# Mutational analysis of a minibinder against a UBC core domain protein

The starting design was a 70-residue minibinder that laid two helices against a UBC core domain-containing protein from *Cafeteria roenbergensis*.

Target sequence, possibly one domain of the protein: MAAATSGTGFDRAGALRRQANEPKQWSKPAFASATGGCTVELGTNAAGEPDVLQPTLLVPGAETYSIGGDVRPSPWAGRSFRVKVQLHESYPFKGPETGDIVFVDVPFHPNVMPDGSLCCDGLDWKPVKGLKHIAQFVQEALSQPSKDHFINADAGKLLGEDLAAFETKARTGDKRA

Starting binder sequence: GYTQEDLNNGVEDMIDVLKKRLEKDDKEKLRKTLKEVREDYEDIKDETENKELQRELRKYMRMAEEKLRQ

Computed backbone of the complex, before any changes:
């Protein structure tokens, strides 16, 4: 097997500085204010210990969303969504990739796969970004569904063909407890 | 958008990793780190306002450059 070679010069020492310090900010009011009310719970590693590389976001649905340039009442308003985020061991020097941002409470949404995976094409990761920018990206995805990233064919089709039916289904959810 | 706090934390990360590489005797890792720091700083240098931190980062970048020439 060929060994994969990283192109970065960073080691875990620099990543560990951020990973030790940034989580202290996740419970502060400024985090919620910057992220439209998101809160953070830590996941656990394989040994069952808290893991700062596995935060779960609790993301409130915005009151409105944008469809085709129109602003409408959001079908997700008044709800909150748990979103698991897997951070790379070299965080923040490497950001989330496909499969790293996953809704546990899965919305019926054109940019969210039925398994909960969020399309990450618009994140444009830079090492100066942090978890709050990931949270903002998730909220933006909910409030601005993008036709360029319709990865859920059923949701995208219904949105395009019958907006009222789409909003009814999105509001009541397609999920089962 | 980035706040100045975001930008300052990023520059402090860059300074910290360069300092740690300069304490070690591994020029190949230092070279890789310096390359990445230059690229990351270039992305944000026009947005940062804390001149003291920028000056400190450039100091460590110059130290890395000098060590790599030896």
């Amino acid at each position: 097997m060929a060994a994969a070679t990283s192109g970065t010069g960073f080691d875990r020492a620099g990543a560990l500085r951020r990973q030790a310090n940034e989580p202290k900010q996740w419970s502060k009011p400024a985090f919620a204010s910057a992220t439209g009310g998101c809160t953070v719970e830590l996941g656990t590693n394989a040994a069952g210990e808290p893991d700062v590389l596995q935060p779960t976001l609790l993301v409130p649905g915005a009151e409105t969303y944008s469809i085709g340039g129109d602003v409408r009442p959001s079908p997700w308003a008044g709800r909150s969504f748990r979103v698991k985020v897997q951070l790379h061991e070299s965080y923040p020097f490497k950001g989330p990739e496909t499969g790293d941002i996953v809704f546990v409470d899965v919305p019926f949404h054109p940019n969210v796969m039925p398994d909960g995976s969020l399309c990450c094409d618009g994140l444009d990761w830079k090492p100066v970004k942090g978890l709050k920018h990931i949270a903002q990206f998730v909220q933006e995805a909910l409030s601005q569904p993008s036709k360029d990233h319709f990865i859920n064919a059923d949701a995208g089709k219904l949105l395009g063909e019958d907006l009222a039916a789409f909003e009814t289904k999105a509001r009541t959810g397609d999920k089962r407890a | 958008g980035y706040t100045q706090e975001d930008l300052n934390n990023g520059v402090e990360d860059m300074i910290d990793v360069l300092k740690k590489r300069l304490e070690k005797d591994d020029k190949e890792k230092l070279r890789k780190t310096l390359k990445e720091v230059r690229e990351d700083y270039e992305d944000i240098k026009d947005e940062t306002e804390n001149k003291e931190l920028q000056r400190e980062l450039r100091k460590y970048m110059r130290m890395a450059e000098e060590k790599l020439r030896q």

Every binding outcome came from a prediction of the interface, and the structures too were computed, not measured. Residues belong to the binder unless marked as the target's.

In the N-terminal loop, Y2 rested on target V128 and K129. Helix 1 formed salt bridges from D6 to target K132, E12 to target R17, D13 to target R17 and R18, and R21 to target D11, while V17 lay against target F10 and G14. On helix 2, T33 and E36 met target F10, D40 touched target P127, and D43 paired with target K126. Each variant was built on the best design so far, the incumbent.

## 1. G10→A

The mutation G10→A increased predicted affinity and was carried forward. Glycine in helix 1 had only grazed target V128, whereas alanine packed against it. Y2 also gained contact with target H133, and K20 with target A13. The added methyl group probably filled a small hydrophobic gap and may have steadied the helix.

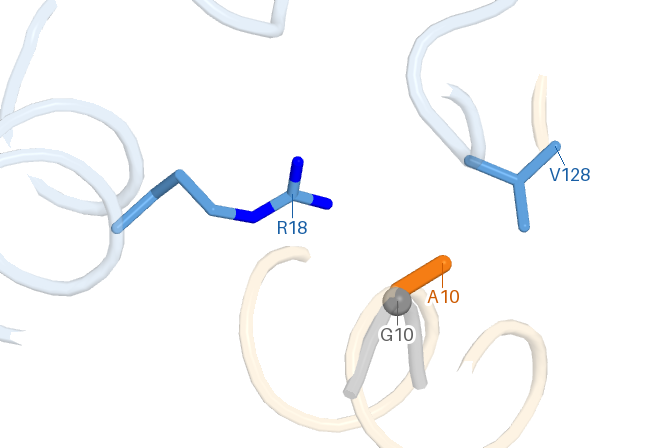
G10→A near target R18 and V128, with the old side chain gray, the new one orange and target residues blue. The close-ups each come from a single predicted structure, whose polar contacts are dashed; the description keeps to bonds found in a majority of the models.

## 2. D16→Y

With D16→Y, the design was predicted to bind much more weakly. The helix 1 aspartate had lain against target R17; tyrosine kept that contact and also reached target A13 and G14. The wider contact apparently could not make up for the added bulk or the loss of negative charge beside an arginine.

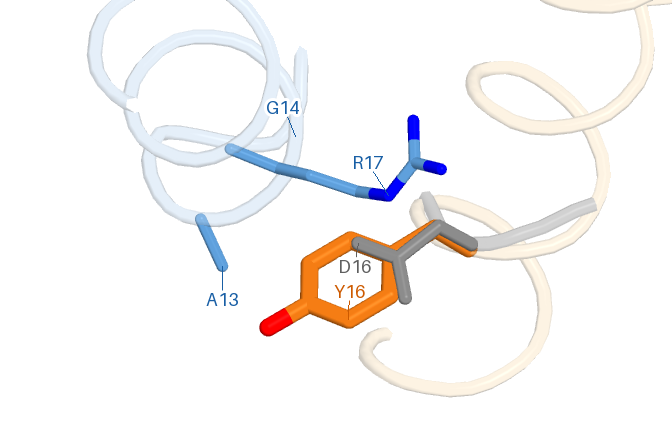
D16→Y beside target A13, G14 and R17.

## 3. L7→W + E12→M

Predicted affinity decreased sharply with L7→W + E12→M. On helix 1, L7 had skimmed target V128 and E12 had formed a salt bridge with target R17. The variant could not be placed reliably on the target. Methionine cannot form that bridge and tryptophan may have been too large, but their effects were not separated.

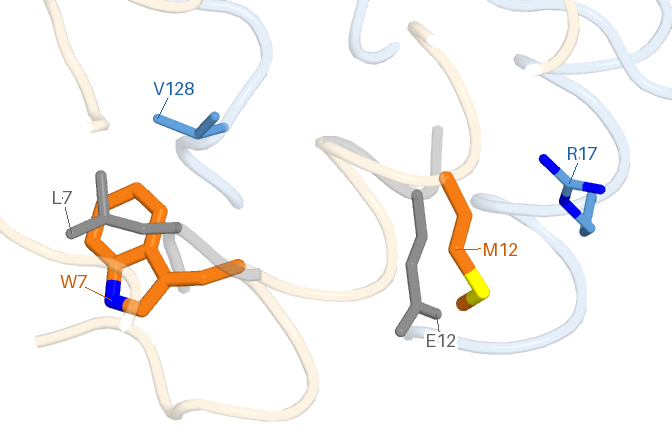
L7→W + E12→M with target R17 and V128.

## 4. D13→E + K20→E + D43→Y

The combination D13→E + K20→E + D43→Y was predicted to be strongly deleterious. It lengthened the acid bridging target R17 and R18, reversed the charge beside target A13, and removed the helix 2 partner of target K126. No dependable complex emerged, and any of these changes could have been responsible.

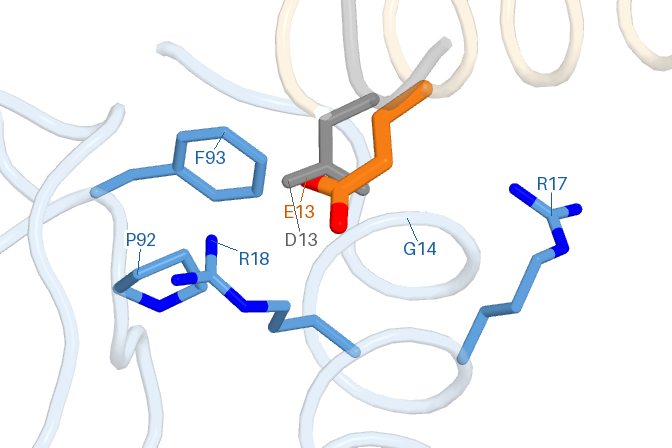
D13→E among target R17, R18, P92 and F93.

## 5. E23→H + D43→R

By the model, E23→H + D43→R was far less likely to bind than the incumbent. E23, on helix 1, had no lasting target contact, whereas D43 had paired with target K126. Repulsion between the new arginine and that lysine seemed the likelier cause, although the variant's binding geometry was unresolved.

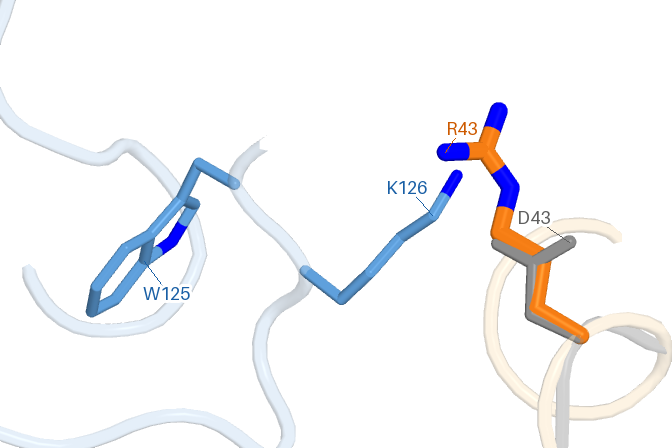
D43→R near target W125 and K126, overlaid on the earlier design's pose.

## 6. D6→I + K20→Y

D6→I + K20→Y greatly decreased predicted affinity. Isoleucine removed the charge that had linked helix 1 to target K132, and tyrosine put a bulky ring where lysine had met target A13. Both were plausible liabilities, and there was no trustworthy structure to distinguish them.

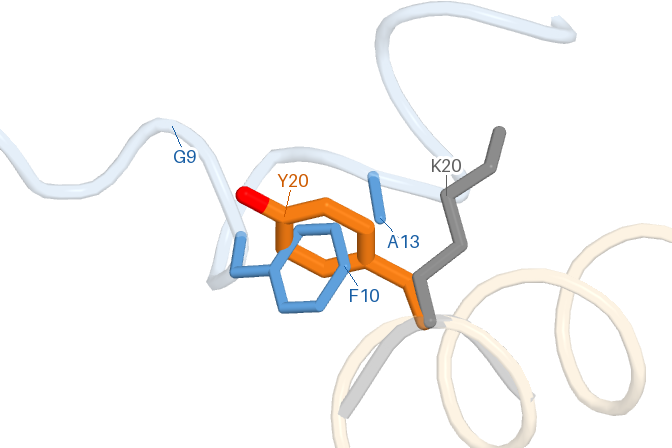
K20→Y near target G9, F10 and A13, superimposed on the earlier design's pose.

## 7. T3→V + K29→Y

The variant T3→V + K29→Y was predicted to bind far more weakly. T3, in the N-terminal loop, had only brushed target K132, and K29, on helix 2, had been equally peripheral to target T8 and D11. Such slight contacts did not explain why the variant lacked a well-defined placement.

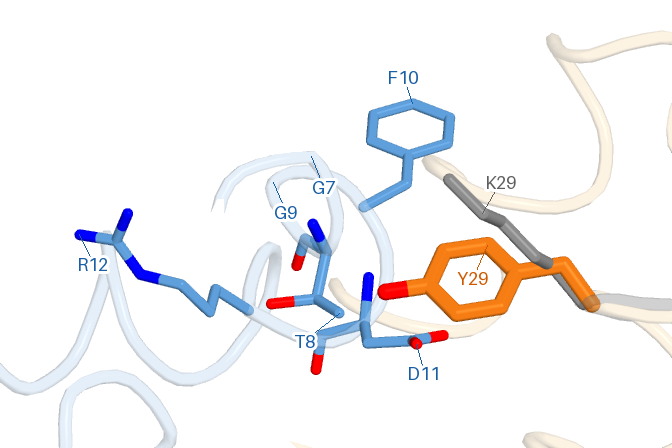
K29→Y near target T8, G9 and D11, laid onto the earlier design's pose.

## 8. D6→Q

On its own, D6→Q was predicted to be highly deleterious. Glutamine is polar but cannot replace the aspartate's salt bridge to target K132, and no convincing bound arrangement was found. Together with variant 6, this suggested that the position needed negative charge, not merely polarity.

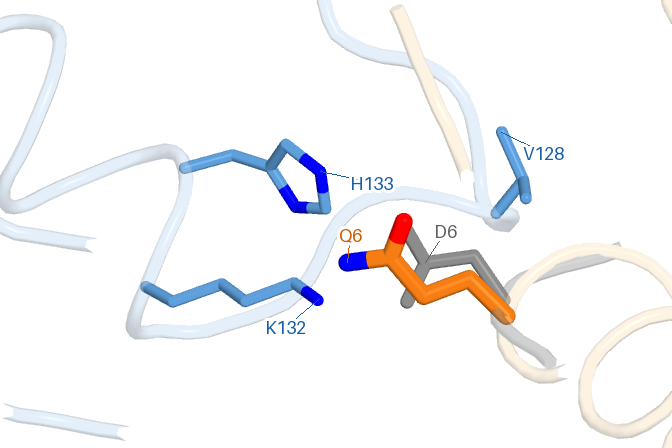
D6→Q near target V128, K132 and H133, shown in the earlier design's pose.

## 9. Y2→I + V17→E + R21→F

A large decrease in predicted affinity followed Y2→I + V17→E + R21→F. The mutations removed the ring lying on target V128, K129 and H133, introduced an acid where valine had lightly touched target A13, G14 and F93, and eliminated the salt bridge to target D11. The variant's orientation was uncertain, and no single mutation could be blamed.

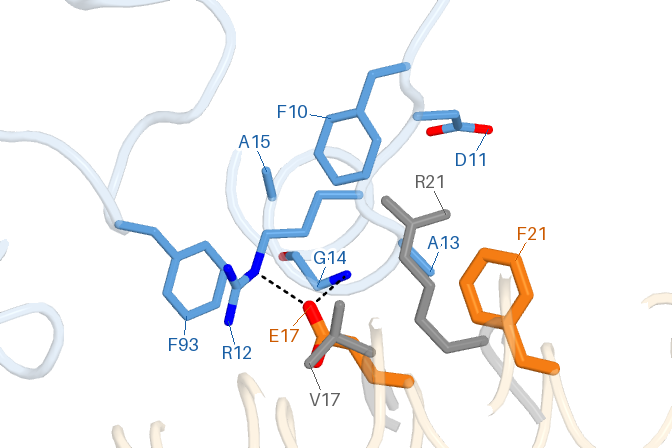
V17→E + R21→F with target F10, D11, G14 and F93.

## 10. K20→V + T33→V + D40→W

The variant K20→V + T33→V + D40→W was predicted to bind much more tightly and became the incumbent. V20 preserved the contact with target A13. On helix 2, T33 had by then no stable partner, but V33 settled against target G9 and F10. Where D40 had met only target P127, W40 spanned target F10, F93 and P127.

Elsewhere, D13 gained packing with target R18 and F93, and V17 with target F10, while R21 and I44 lost theirs with target D11 and V128, respectively. Covering the target's two phenylalanines with nonpolar side chains probably drove the gain, although the credit belonged to the three mutations jointly.

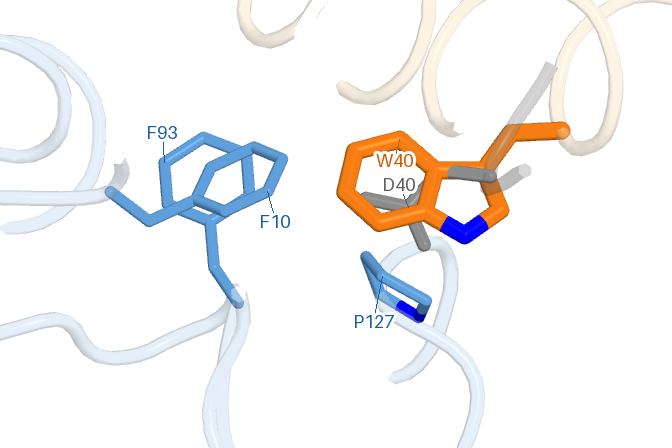
D40→W with target F10, F93 and P127.

## 11. A10→V + V17→N

With A10→V + V17→N, predicted affinity decreased steeply. V10 reached target P127 as well as V128, N17 retained valine's contacts with target F10, G14 and F93, and N9 gained a backbone hydrogen bond to target R17. The contacts alone thus did not explain the loss. Burying a polar amide against aromatic rings may have been costly, or valine may have crowded position 10.

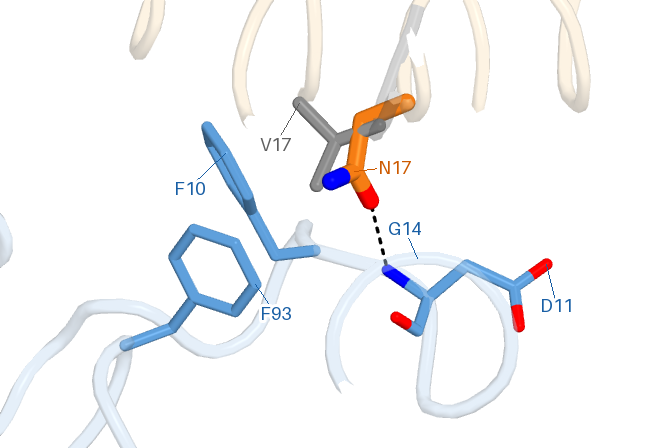
V17→N beside target F10, G14 and F93.

## 12. Y2→H + V20→G

Y2→H + V20→G left the design much less likely to bind, by the model. Histidine offered a smaller, more polar ring to target V128, K129 and H133, while glycine removed the side chain touching target A13 and may have loosened helix 1. The modelled complex was too uncertain to show new contacts.

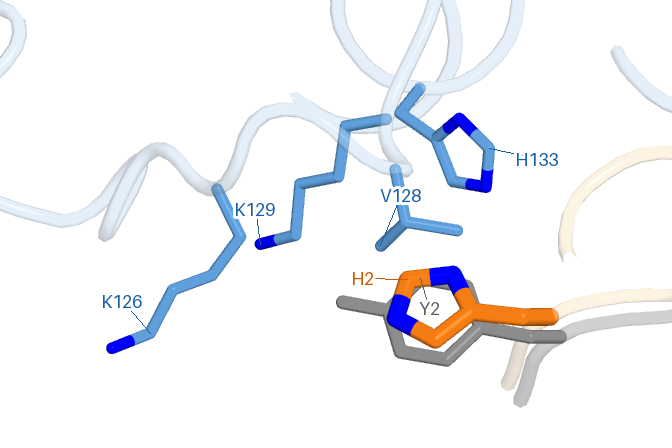
Y2→H with target V128, K129 and H133.

## 13. E12→R

The charge reversal E12→R was predicted to be deleterious. In the incumbent, E12 only grazed target R17. The new arginine packed against that residue, and D16 lost its own contact with it. A positive side chain had thus replaced an acidic neighbour of the target's arginine, probably an unfavorable exchange.

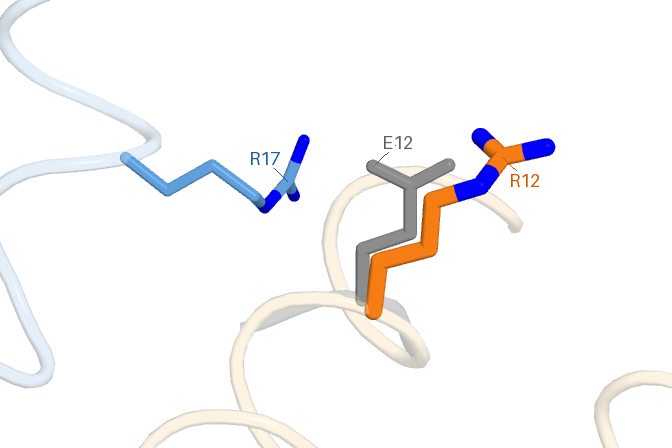
E12→R beside target R17.

## 14. G1→K + E36→K

Predicted affinity increased with G1→K + E36→K, and both mutations were retained. The N-terminal residue remained at the fringe of target H133, and K36 lay on target F10 as glutamate had. The only new contact was a hydrogen bond from K32 to the backbone of target G7. A small adjustment of helix 2 may have helped, but neither mutation was tested alone.

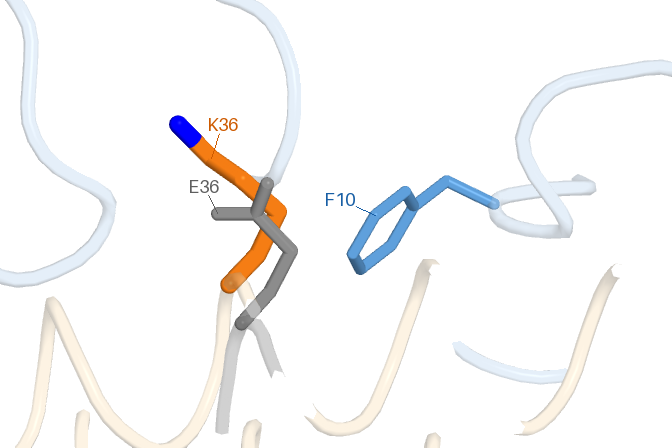
E36→K beside target F10.

## 15. K1→E + D13→E

The pair K1→E + D13→E was predicted to weaken binding greatly. Position 1 still scarcely reached target H133. E13 kept the salt bridge with target R18 but exchanged contact with target F93 for target G14. R21 lost its hydrogen bond and packing with target G9, although I44 regained target V128 and K19 no longer sat near the like-charged target R17. The longer acid may have displaced helix 1, though the terminal charge reversal could also have contributed.

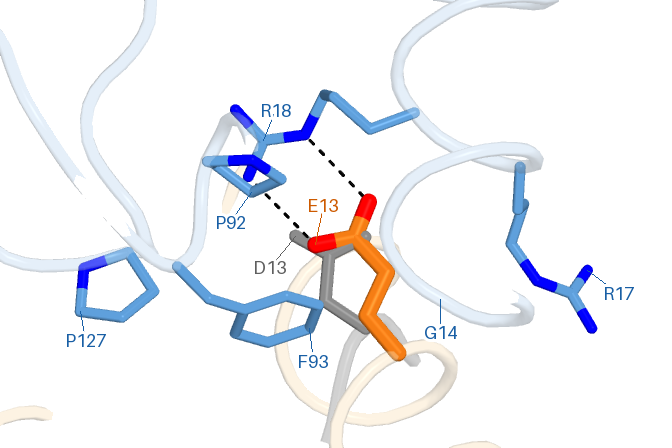
D13→E among target G14, R17, R18 and F93.

## 16. L7→Y + W40→Y

The variant L7→Y + W40→Y was predicted to bind more weakly. Y7 made fuller contact with target V128 than leucine had, but Y40 kept only target P127, losing target F10 and F93. Helix 2 also lost the contacts of K32 with target G7 and V33 with target G9. Reduced coverage of the aromatic patch probably outweighed new helix 1 contacts with target G14 and R17, although W40→Y was not isolated.

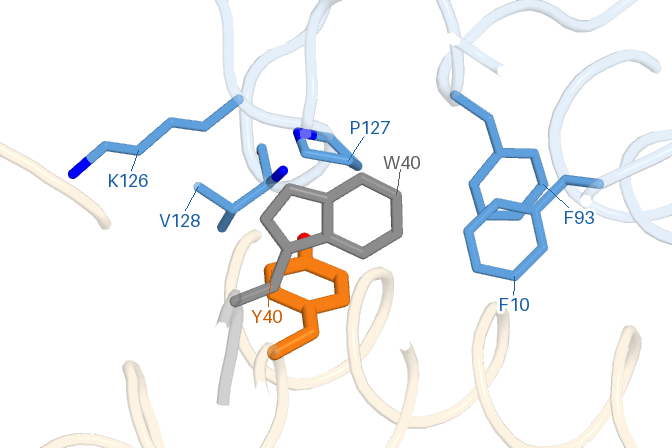
W40→Y with target F10, F93 and P127.

## 17. V17→A + V20→I + K29→I

V17→A + V20→I + K29→I was predicted to be roughly neutral, and the incumbent stood. A17 still met target F10 and F93, and I20 still met target A13. I29 touched target G9 more lightly than lysine had, while D13 gained target P92. Positions 17 and 20 appeared to tolerate modest changes in aliphatic size.

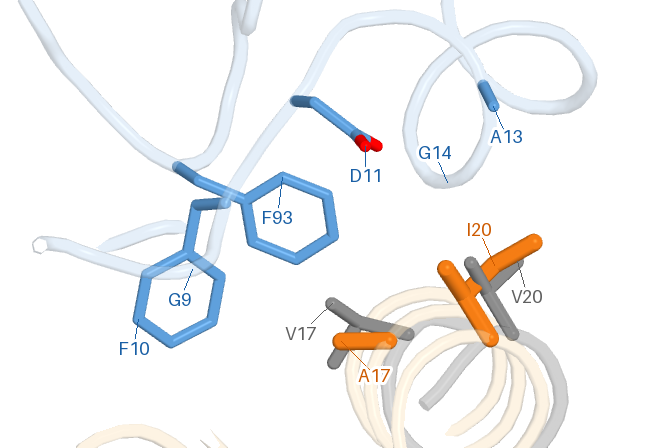
V17→A + V20→I with target F10, A13 and F93.

## The final design and the target's preferences

The best design was variant 14, carrying G1→K + G10→A + K20→V + T33→V + E36→K + D40→W. It was predicted to bind much more tightly than the starting design, through a confidently modelled interface.

Final binder sequence: KYTQEDLNNAVEDMIDVLKVRLEKDDKEKLRKVLKKVREWYEDIKDETENKELQRELRKYMRMAEEKLRQ

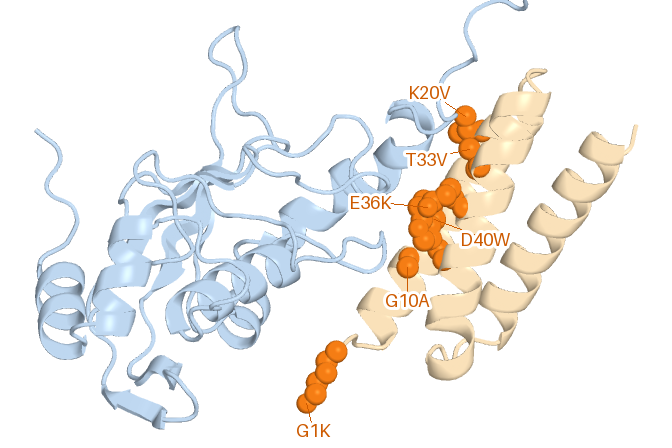
The final complex, with the target pale blue, the binder pale orange and side chains that differ from the start as orange spheres.

The predictions favored a nonpolar centre over target F10, F93 and P127, with tryptophan at binder position 40, valine at 33 and a small aliphatic residue at 17. Around it, they favored alanine at 10 against target V128, valine or isoleucine at 20 against target A13, and tyrosine at 2 across target V128, K129 and H133. Lysines at 1 and 36 were favored as a pair.

Complementary charges bordered this centre: D6 with target K132, D13 with target R18, D16 with target R17, R21 with target D11, and D43 with target K126. Single mutations argued against replacing the acids at 6 and 16 or placing arginine at 12. Combined mutations argued, less conclusively, against lengthening D13, replacing D43, making position 17 polar, putting glycine at 20, or shrinking W40.